Interviewer: What surface does this minibinder cover on its target, a Planctomycetota protein containing a flagellar motor switch FliG C-terminal domain?

The target: MKCSACPETSDGFAVIPGIGDLGEIRFYCDRDARTQKVKLRYWDGRDLEIGGWRENPDLGKSFYNVVFSFEDLARMRTADLQALLQWVDDKELALSLLGSDSRLLQRVYRAVPPDRARRIRDLQDDPHLPSEVPGGTPQGAREAIVDMVRKL

The starting binder: SRQREQYLEFLNMLKDPANWKQFRPDELELAFRALIFRSRDREIIDRLKALSAAFPELQPIVDRVYADALKDPELRAIAQ

Predicted starting complex, target first:
Amino acid sequence: MKCSACPETSDGFAVIPGIGDLGEIRFYCDRDARTQKVKLRYWDGRDLEIGGWRENPDLGKSFYNVVFSFEDLARMRTADLQALLQWVDDKELALSLLGSDSRLLQRVYRAVPPDRARRIRDLQDDPHLPSEVPGGTPQGAREAIVDMVRKL
Amino acid sequence: SRQREQYLEFLNMLKDPANWKQFRPDELELAFRALIFRSRDREIIDRLKALSAAFPELQPIVDRVYADALKDPELRAIAQ
Repeated sequence: MKCSACPETSDGFAVIPGIGDLGEIRFYCDRDARTQKVKLRYWDGRDLEIGGWRENPDLGKSFYNVVFSFEDLARMRTADLQALLQWVDDKELALSLLGSDSRLLQRVYRAVPPDRARRIRDLQDDPHLPSEVPGGTPQGAREAIVDMVRKL
Repeated sequence: SRQREQYLEFLNMLKDPANWKQFRPDELELAFRALIFRSRDREIIDRLKALSAAFPELQPIVDRVYADALKDPELRAIAQ
């Protein structure tokens, strides 16, 4: 995801106090996180106090799976969610949304054009959807989208 | 759900104090908030509470998160 303060790709995310129990998620590059004095959680785990993320990758990975998951897309700014969803294929997005809670569903539907939202809803109702996405499971699609947040 | 399995995996790793000692208190608080507010799950909440009972250093962090959770009617019903 892009940094909130510059055109650069983000180095991680920060949790900003706001409306909601878990706060809002914003993305920053390292430079702007330091300038803004925000606590950045780095995608590569450099901020962890464990003996380097490469020396304890399972613990670091497990931590990031807890603190940033697919459901946290509902906590992103609308502009960030819109930018992410431009890169996601309709079938993969529809597959990822199977079994998701209503808050996340509504955030996604509102973040795409109305005709795209309709296509996605139709795909979610299609019993053949999993067979149309390579390796297609809802969890696999969710993991791929979370990986895009880290890379885009 | 797979997300629930990931939460339980993390909690199992934290049974070893060498693992939770690697985190700052604010990192642990962030994770504990995610575990409770995202999962809304009795077993997850009970396991986190058992973790705090086993390790007194974690009690202030868990107590702070639980105090905020009790402000949410759904979580209050689950936790009680």

Designer: A greasy helical patch, L59, F63, V66 and V67, bordered by charged residues such as D21, R41 and D72. All structures and binding effects here are model predictions, and experiments might disagree.

Interviewer: I'll name binder residues first and their target partners after. Round one is F10N/E27Y/R38Y. F10 rests on S62, F63 and V66, E27 on F63, and R38 pairs with target D72. How does it look?

Designer: Poor; predicted binding deteriorates sharply. No reliable pose emerges. Losing both a ring on the greasy patch and a salt bridge may be responsible.

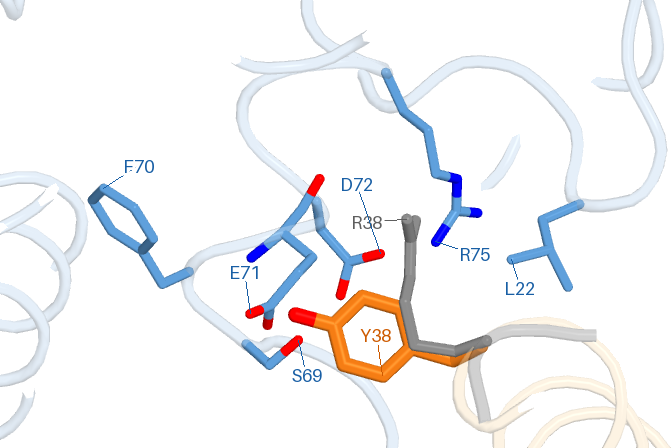
R38Y overlaid on the earlier pose near E71, D72 and R75, with the old side chain gray, the new orange and target residues blue. In every panel, a dashed line is a polar contact in that particular model; only those that persist from model to model count as bonds in the text.

Interviewer: Next, F10Y/L30Q, where L30 lies against R41 and V67. Does predicted affinity go up or down?

Designer: Up, by prediction, making this the incumbent. Y10 keeps the ring's contacts, while Q30 still touches V67 and hydrogen-bonds to R41. Glutamine plausibly suits this boundary between greasy and charged surface, though either swap could be responsible.

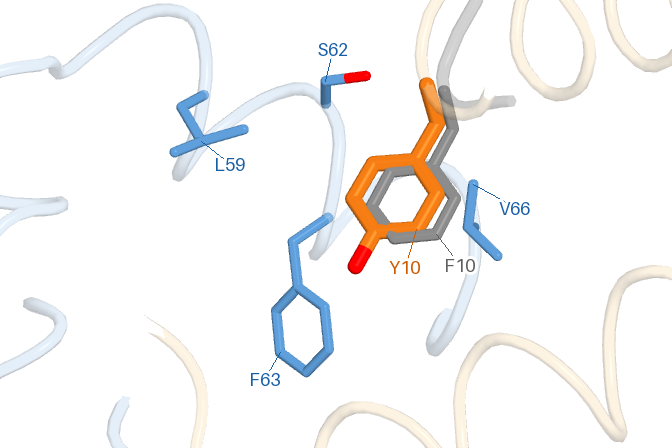
F10Y beside target S62, F63 and V66.

Interviewer: In R2S/Q3K/R24Y/L35I, R2 pairs with E143, Q3 hydrogen-bonds to S69 and E71, R24 sits near the similarly positive R41, and L35 touches V66. Is the interface damaged?

Designer: No, predicted binding holds, and the incumbent stays. S2 lets go, K3 and Y24 only graze the target, and I35 keeps V66. The lost bonds may matter little, or be offset as binder R40 pairs with D21.

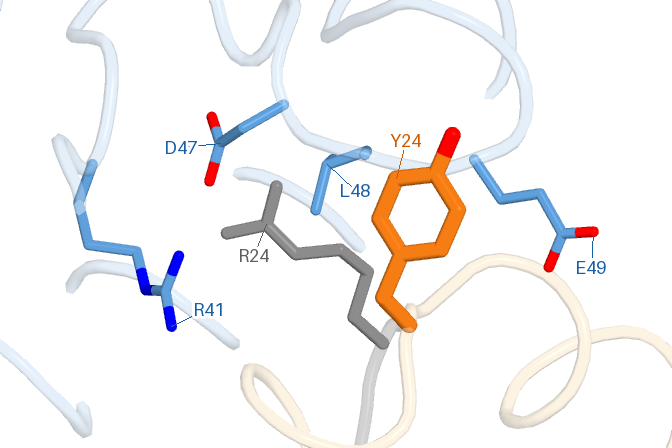
R24Y near target R41, D47 and E49.

Interviewer: Is Q6N/A77R predicted to bring stronger binding? Q6 touches N65, and A77 has no lasting partner.

Designer: No; modelled binding roughly matches the incumbent's, so neither swap is kept. The shorter N6 still reaches N65, and R77 stays unengaged, which probably explains the tie.

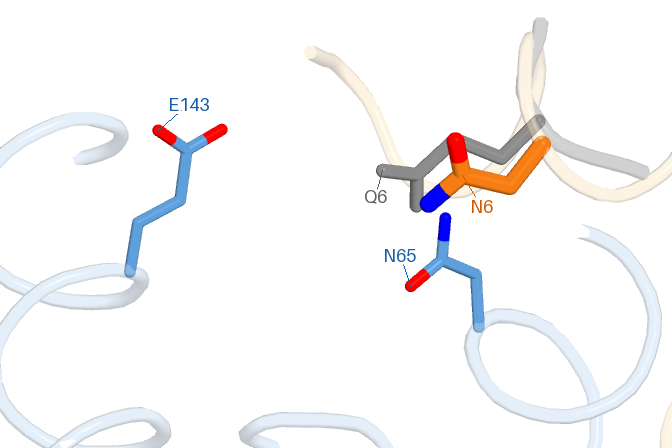
Q6N with target N65 and E143.

Interviewer: Take Q22R/F23N/A34N/R38K. Q22 meets L59, F23 covers L59 and F63, A34 touches V66, and R38 bonds to V66's backbone and target D72. Is weaker binding predicted?

Designer: Yes, far weaker binding is predicted, with no dependable pose. Asparagine at 34 may be too large and polar against V66, but any of the four swaps could contribute.

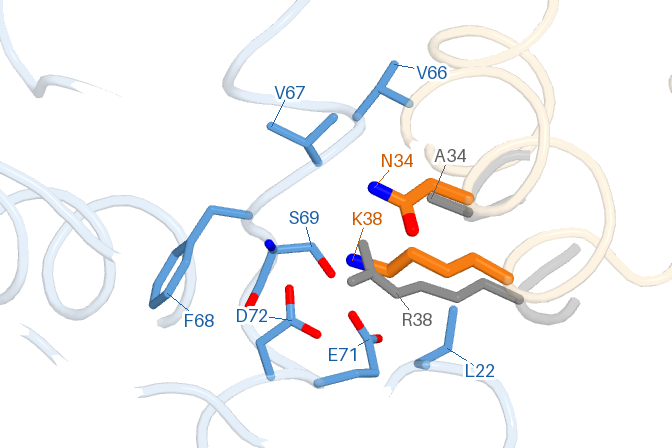
R38K and A34N overlaid on the earlier pose near target V66, V67 and D72.

Interviewer: Is Q22M/A31E a poorer binder in the model? Q22 leans on L59, and A31 on F63.

Designer: Yes, much poorer by prediction, and its placement is uncertain. I suspect the glutamate, since pressing a charge against F63 would strip away its water without compensation.

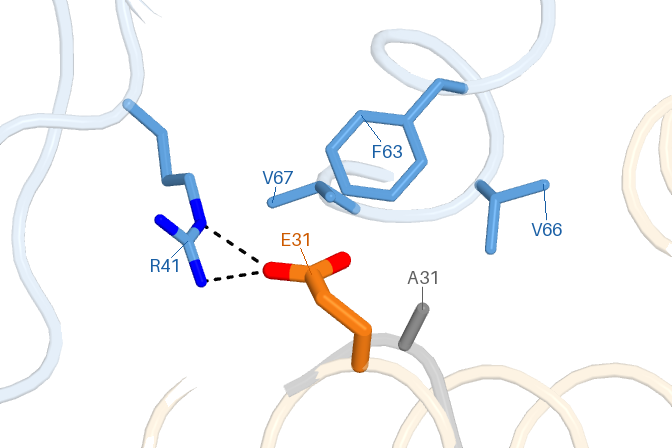
A31E near target F63, V66 and V67.

Interviewer: How does Y7F/F23Y/R24M look? Y7 touches V66, F23 covers L59 and F63, and R24 neighbours R41.

Designer: Poor; computed binding falls steeply, without a trustworthy pose. Two swaps merely remove or add a hydroxyl, and the old contacts don't explain so large a loss.

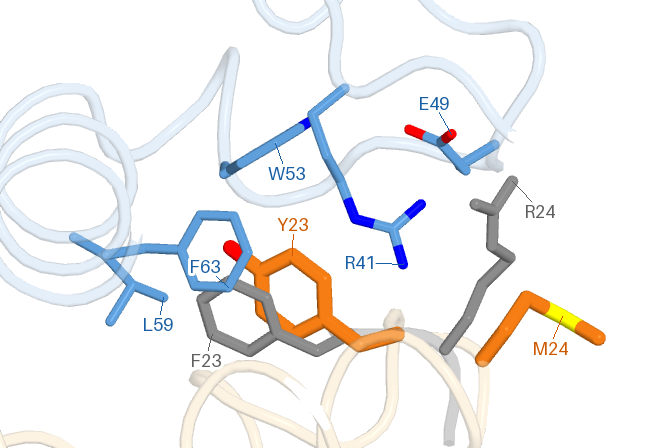
F23Y and R24M overlaid on the earlier pose near target R41, L59 and F63.

Interviewer: With Y10L/N19F/R38K, Y10 spans S62, F63 and V66, N19 touches L59, and R38 pairs with target D72. Up or down?

Designer: Far down, the prediction says. F19 keeps L59 and K38 keeps the salt bridge, but L10 reaches only V66. Leucine probably covers too little of the patch.

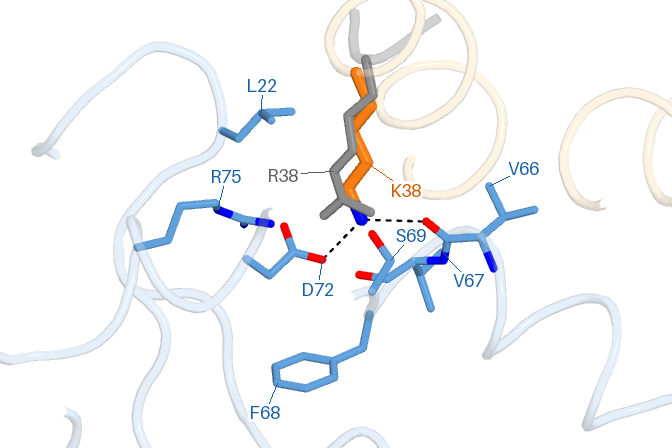
R38K near target V66, V67 and D72.

Interviewer: Now Y10W/Q22N/E27P/F37R. Y10 sits on the greasy patch, Q22 on L59, E27 on R41 and F63, and F37 on D21 and L22. Does the interface suffer?

Designer: Yes, predicted binding suffers badly, and no pose is convincing. Tryptophan could crowd the patch, and proline could distort the binder's second helix.

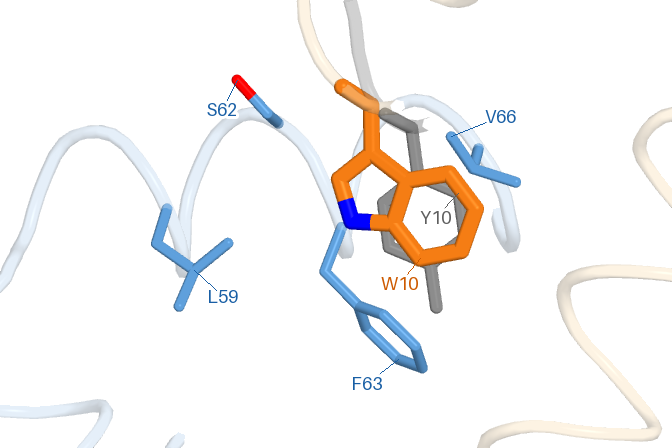
Y10W beside target S62, F63 and V66.

Interviewer: Does Q6N/R33K/R38K strengthen predicted binding? Q6 touches N65, R33 touches L22, and R38 engages L22, V66's backbone and target D72.

Designer: Yes, much stronger binding is predicted, and it becomes the incumbent. N6 keeps N65, and K33 hydrogen-bonds to D21's backbone. K38 retains arginine's partners, adding E71 contact and a hydrogen bond to S69. The slimmer lysines may fit better here. Q6N has already appeared in a tie and R38K in two losses, so their company evidently matters.

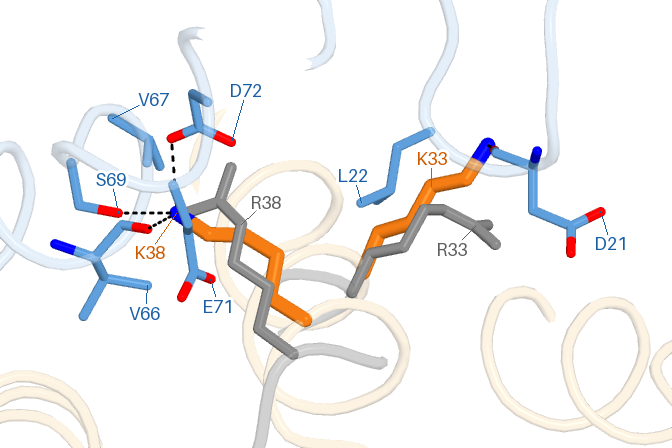
R38K and R33K near target D21, S69 and D72.

Interviewer: In Q30E/K33Y, Q30 hydrogen-bonds to R41, and K33 to D21's backbone. Is weaker binding expected?

Designer: Yes, weaker binding is expected. E30 forms a salt bridge with R41, but Y33 only brushes L22, and binder F37 loses D21. The new charge pair apparently cannot repay the loosened hold on that loop.

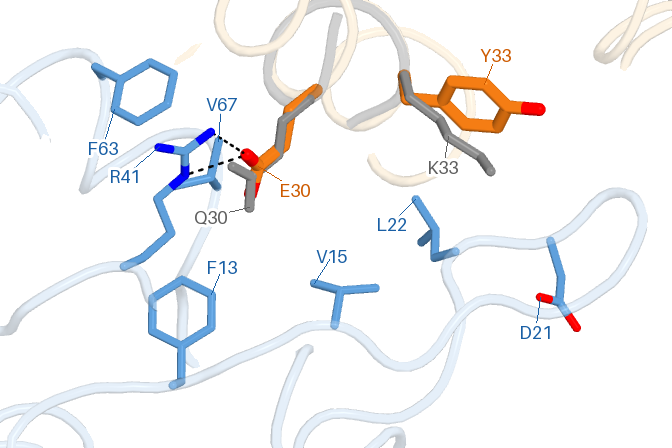
Q30E and K33Y near target D21, L22 and R41.

Interviewer: Is E9Y/M13E/F23W/E27V poorer? E9 skims S62, M13 touches D58 and L59, F23 covers L59 and F63, and E27 meets L48 and F63 near the acidic D47.

Designer: Yes, far poorer in the model, with no settled pose. E13 could repel D58, and W23 may be too bulky.

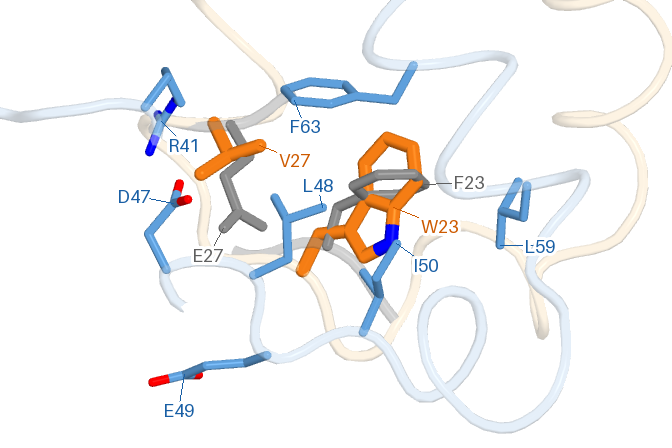
F23W and E27V overlaid on the earlier pose near target L48, L59 and F63.

Interviewer: How does F23N/E27D/A77R/A79M look? F23 and E27 both touch F63, and neither alanine has a steady partner.

Designer: Promising: predicted binding improves, giving a new incumbent. N23 and D27 both meet W53, and D27 pairs with K39 and R41, which binder D26 relinquishes. Binder Y10 gains L59, and N19 hydrogen-bonds to N56. R77 and M79 stay unengaged, so the shorter acid's fit between two positive residues seems a likelier cause. F23N's earlier loss may reflect its companions.

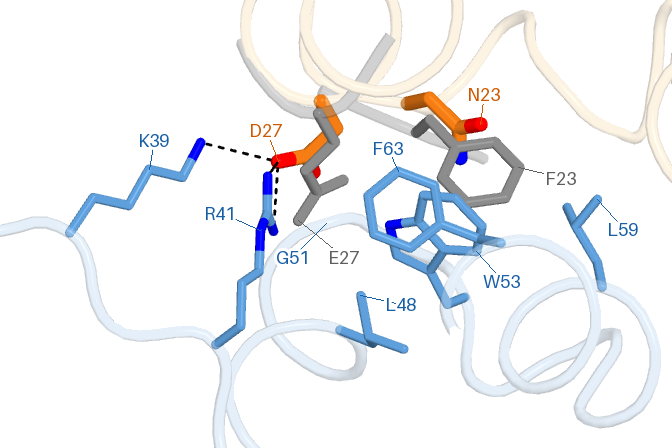
E27D and F23N near target K39, R41 and W53.

Interviewer: Consider Q3E/A31I/K38M. Q3 bonds to N65's backbone, A31 touches F63, and K38 bonds to V66's backbone, S69 and target D72. Up or down?

Designer: Steeply down, by prediction, with no credible pose. Methionine cannot replace lysine's polar bonds, and isoleucine may crowd F63.

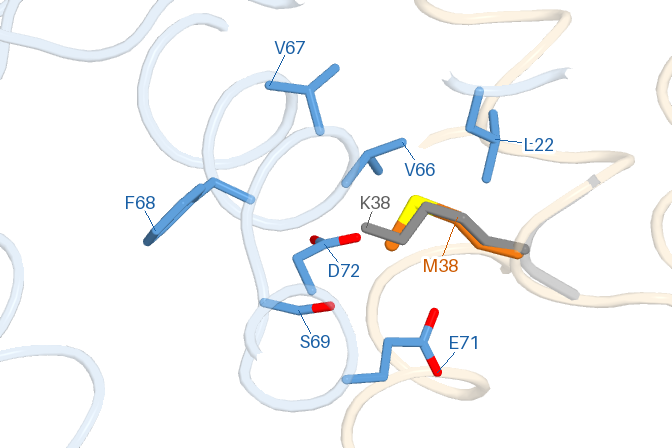
K38M overlaid on the earlier pose near target V66, S69 and D72.

Interviewer: Does Y10Q/L14F/F37W damage the interface? Y10 spans L59, S62, F63 and V66, L14 grazes L59, and F37 rests on D21 and L22.

Designer: Yes, modelled binding suffers heavily, and the pose is unresolved. Glutamine probably makes a poor cover for the greasy patch, though the two enlarged residues could also clash.

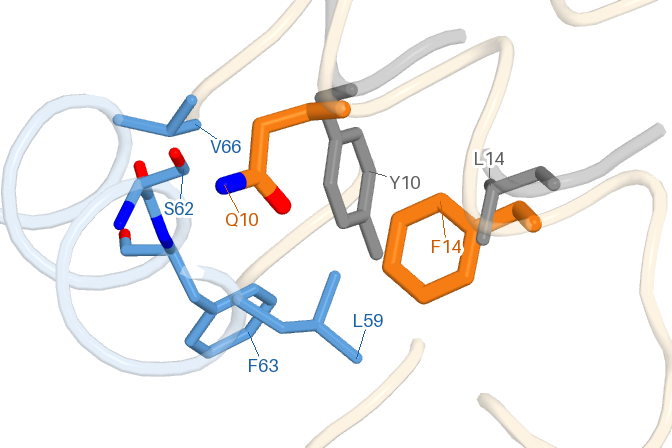
Y10Q and L14F near target L59, F63 and V66.

Interviewer: Is M13K/R24S/Q30I predicted to bind more strongly? M13 touches D58 and L59, R24 sits near the positive K39 and R41, and Q30 hydrogen-bonds to R41.

Designer: No, predicted binding weakens. K13 adds S62 but forms no salt bridge with D58, and S24 hardly reaches K39. I30 touches V15 and V67 but cannot bond to R41, while binder N23 loses W53. Those losses may outweigh the relief from repulsion.

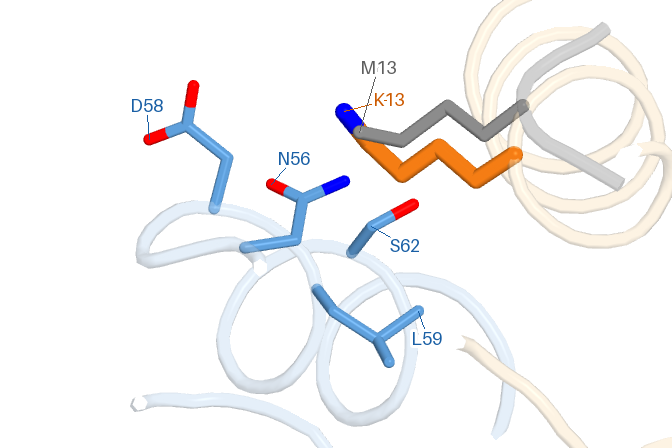
M13K near target D58, L59 and S62.

Interviewer: In A31H/L35M/D72E, A31 touches F63, L35 touches V66, and the binder's own D72 lies near target D21. Is weaker binding predicted here?

Designer: Yes, far weaker binding is predicted. The binder adopts a different pose, with H31 on M1 and W43, and its M35 and E72 unengaged. Histidine may not fit against F63.

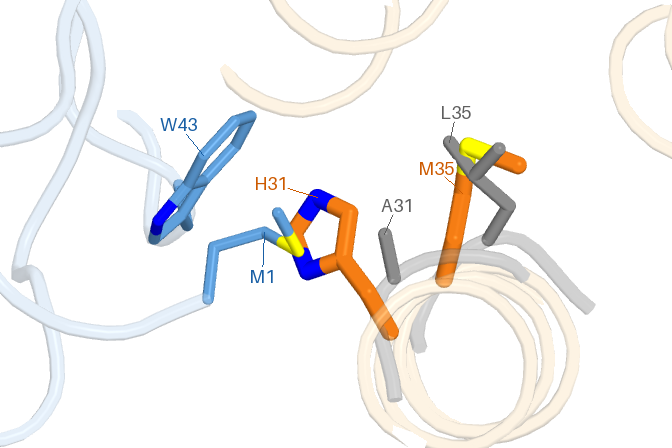
A31H and L35M, with the old binder overlaid on the new pose, near target M1 and W43.

Interviewer: Which design comes out best?

Designer: The round thirteen incumbent, carrying Q6N/F10Y/F23N/E27D/L30Q/R33K/R38K/A77R/A79M. Its modelled interface is confident, and its predicted binding far exceeds the starting design's.

Its sequence: SRQRENYLEYLNMLKDPANWKQNRPDDLEQAFKALIFKSRDREIIDRLKALSAAFPELQPIVDRVYADALKDPELRRIMQ

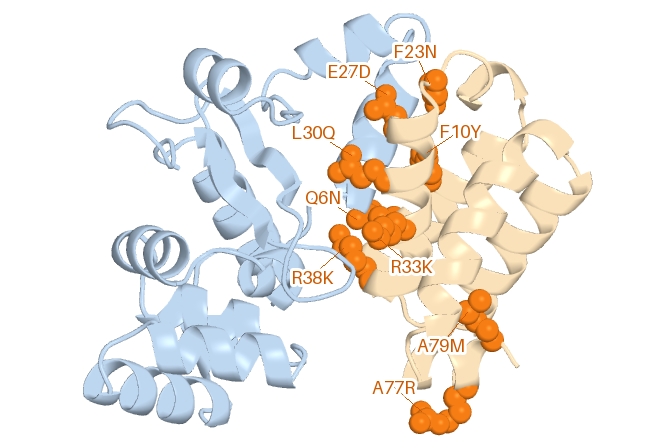
The final complex, with the target pale blue, the binder pale orange and side chains changed from the start as orange spheres.

Interviewer: So what does this target want?

Designer: The predictions favor a greasy centre covered closely, with polar partners around it. Binder position 10 wants tyrosine or phenylalanine over target S62, F63 and V66, with small alanines at 31 and 34 against F63 and V66. On one side, binder D27 pairs with K39 and R41, Q30 bonds to R41, and N23 meets W53. On the other, binder F37 covers L22, K33 bonds to D21's backbone, and K38 engages S69 and target D72.

The predictions discourage enlarging 31 or 34, putting tryptophan or a nonaromatic residue at 10, using larger rings at 23, and removing the charge at 38. Since every swap comes with others, these preferences remain inferences.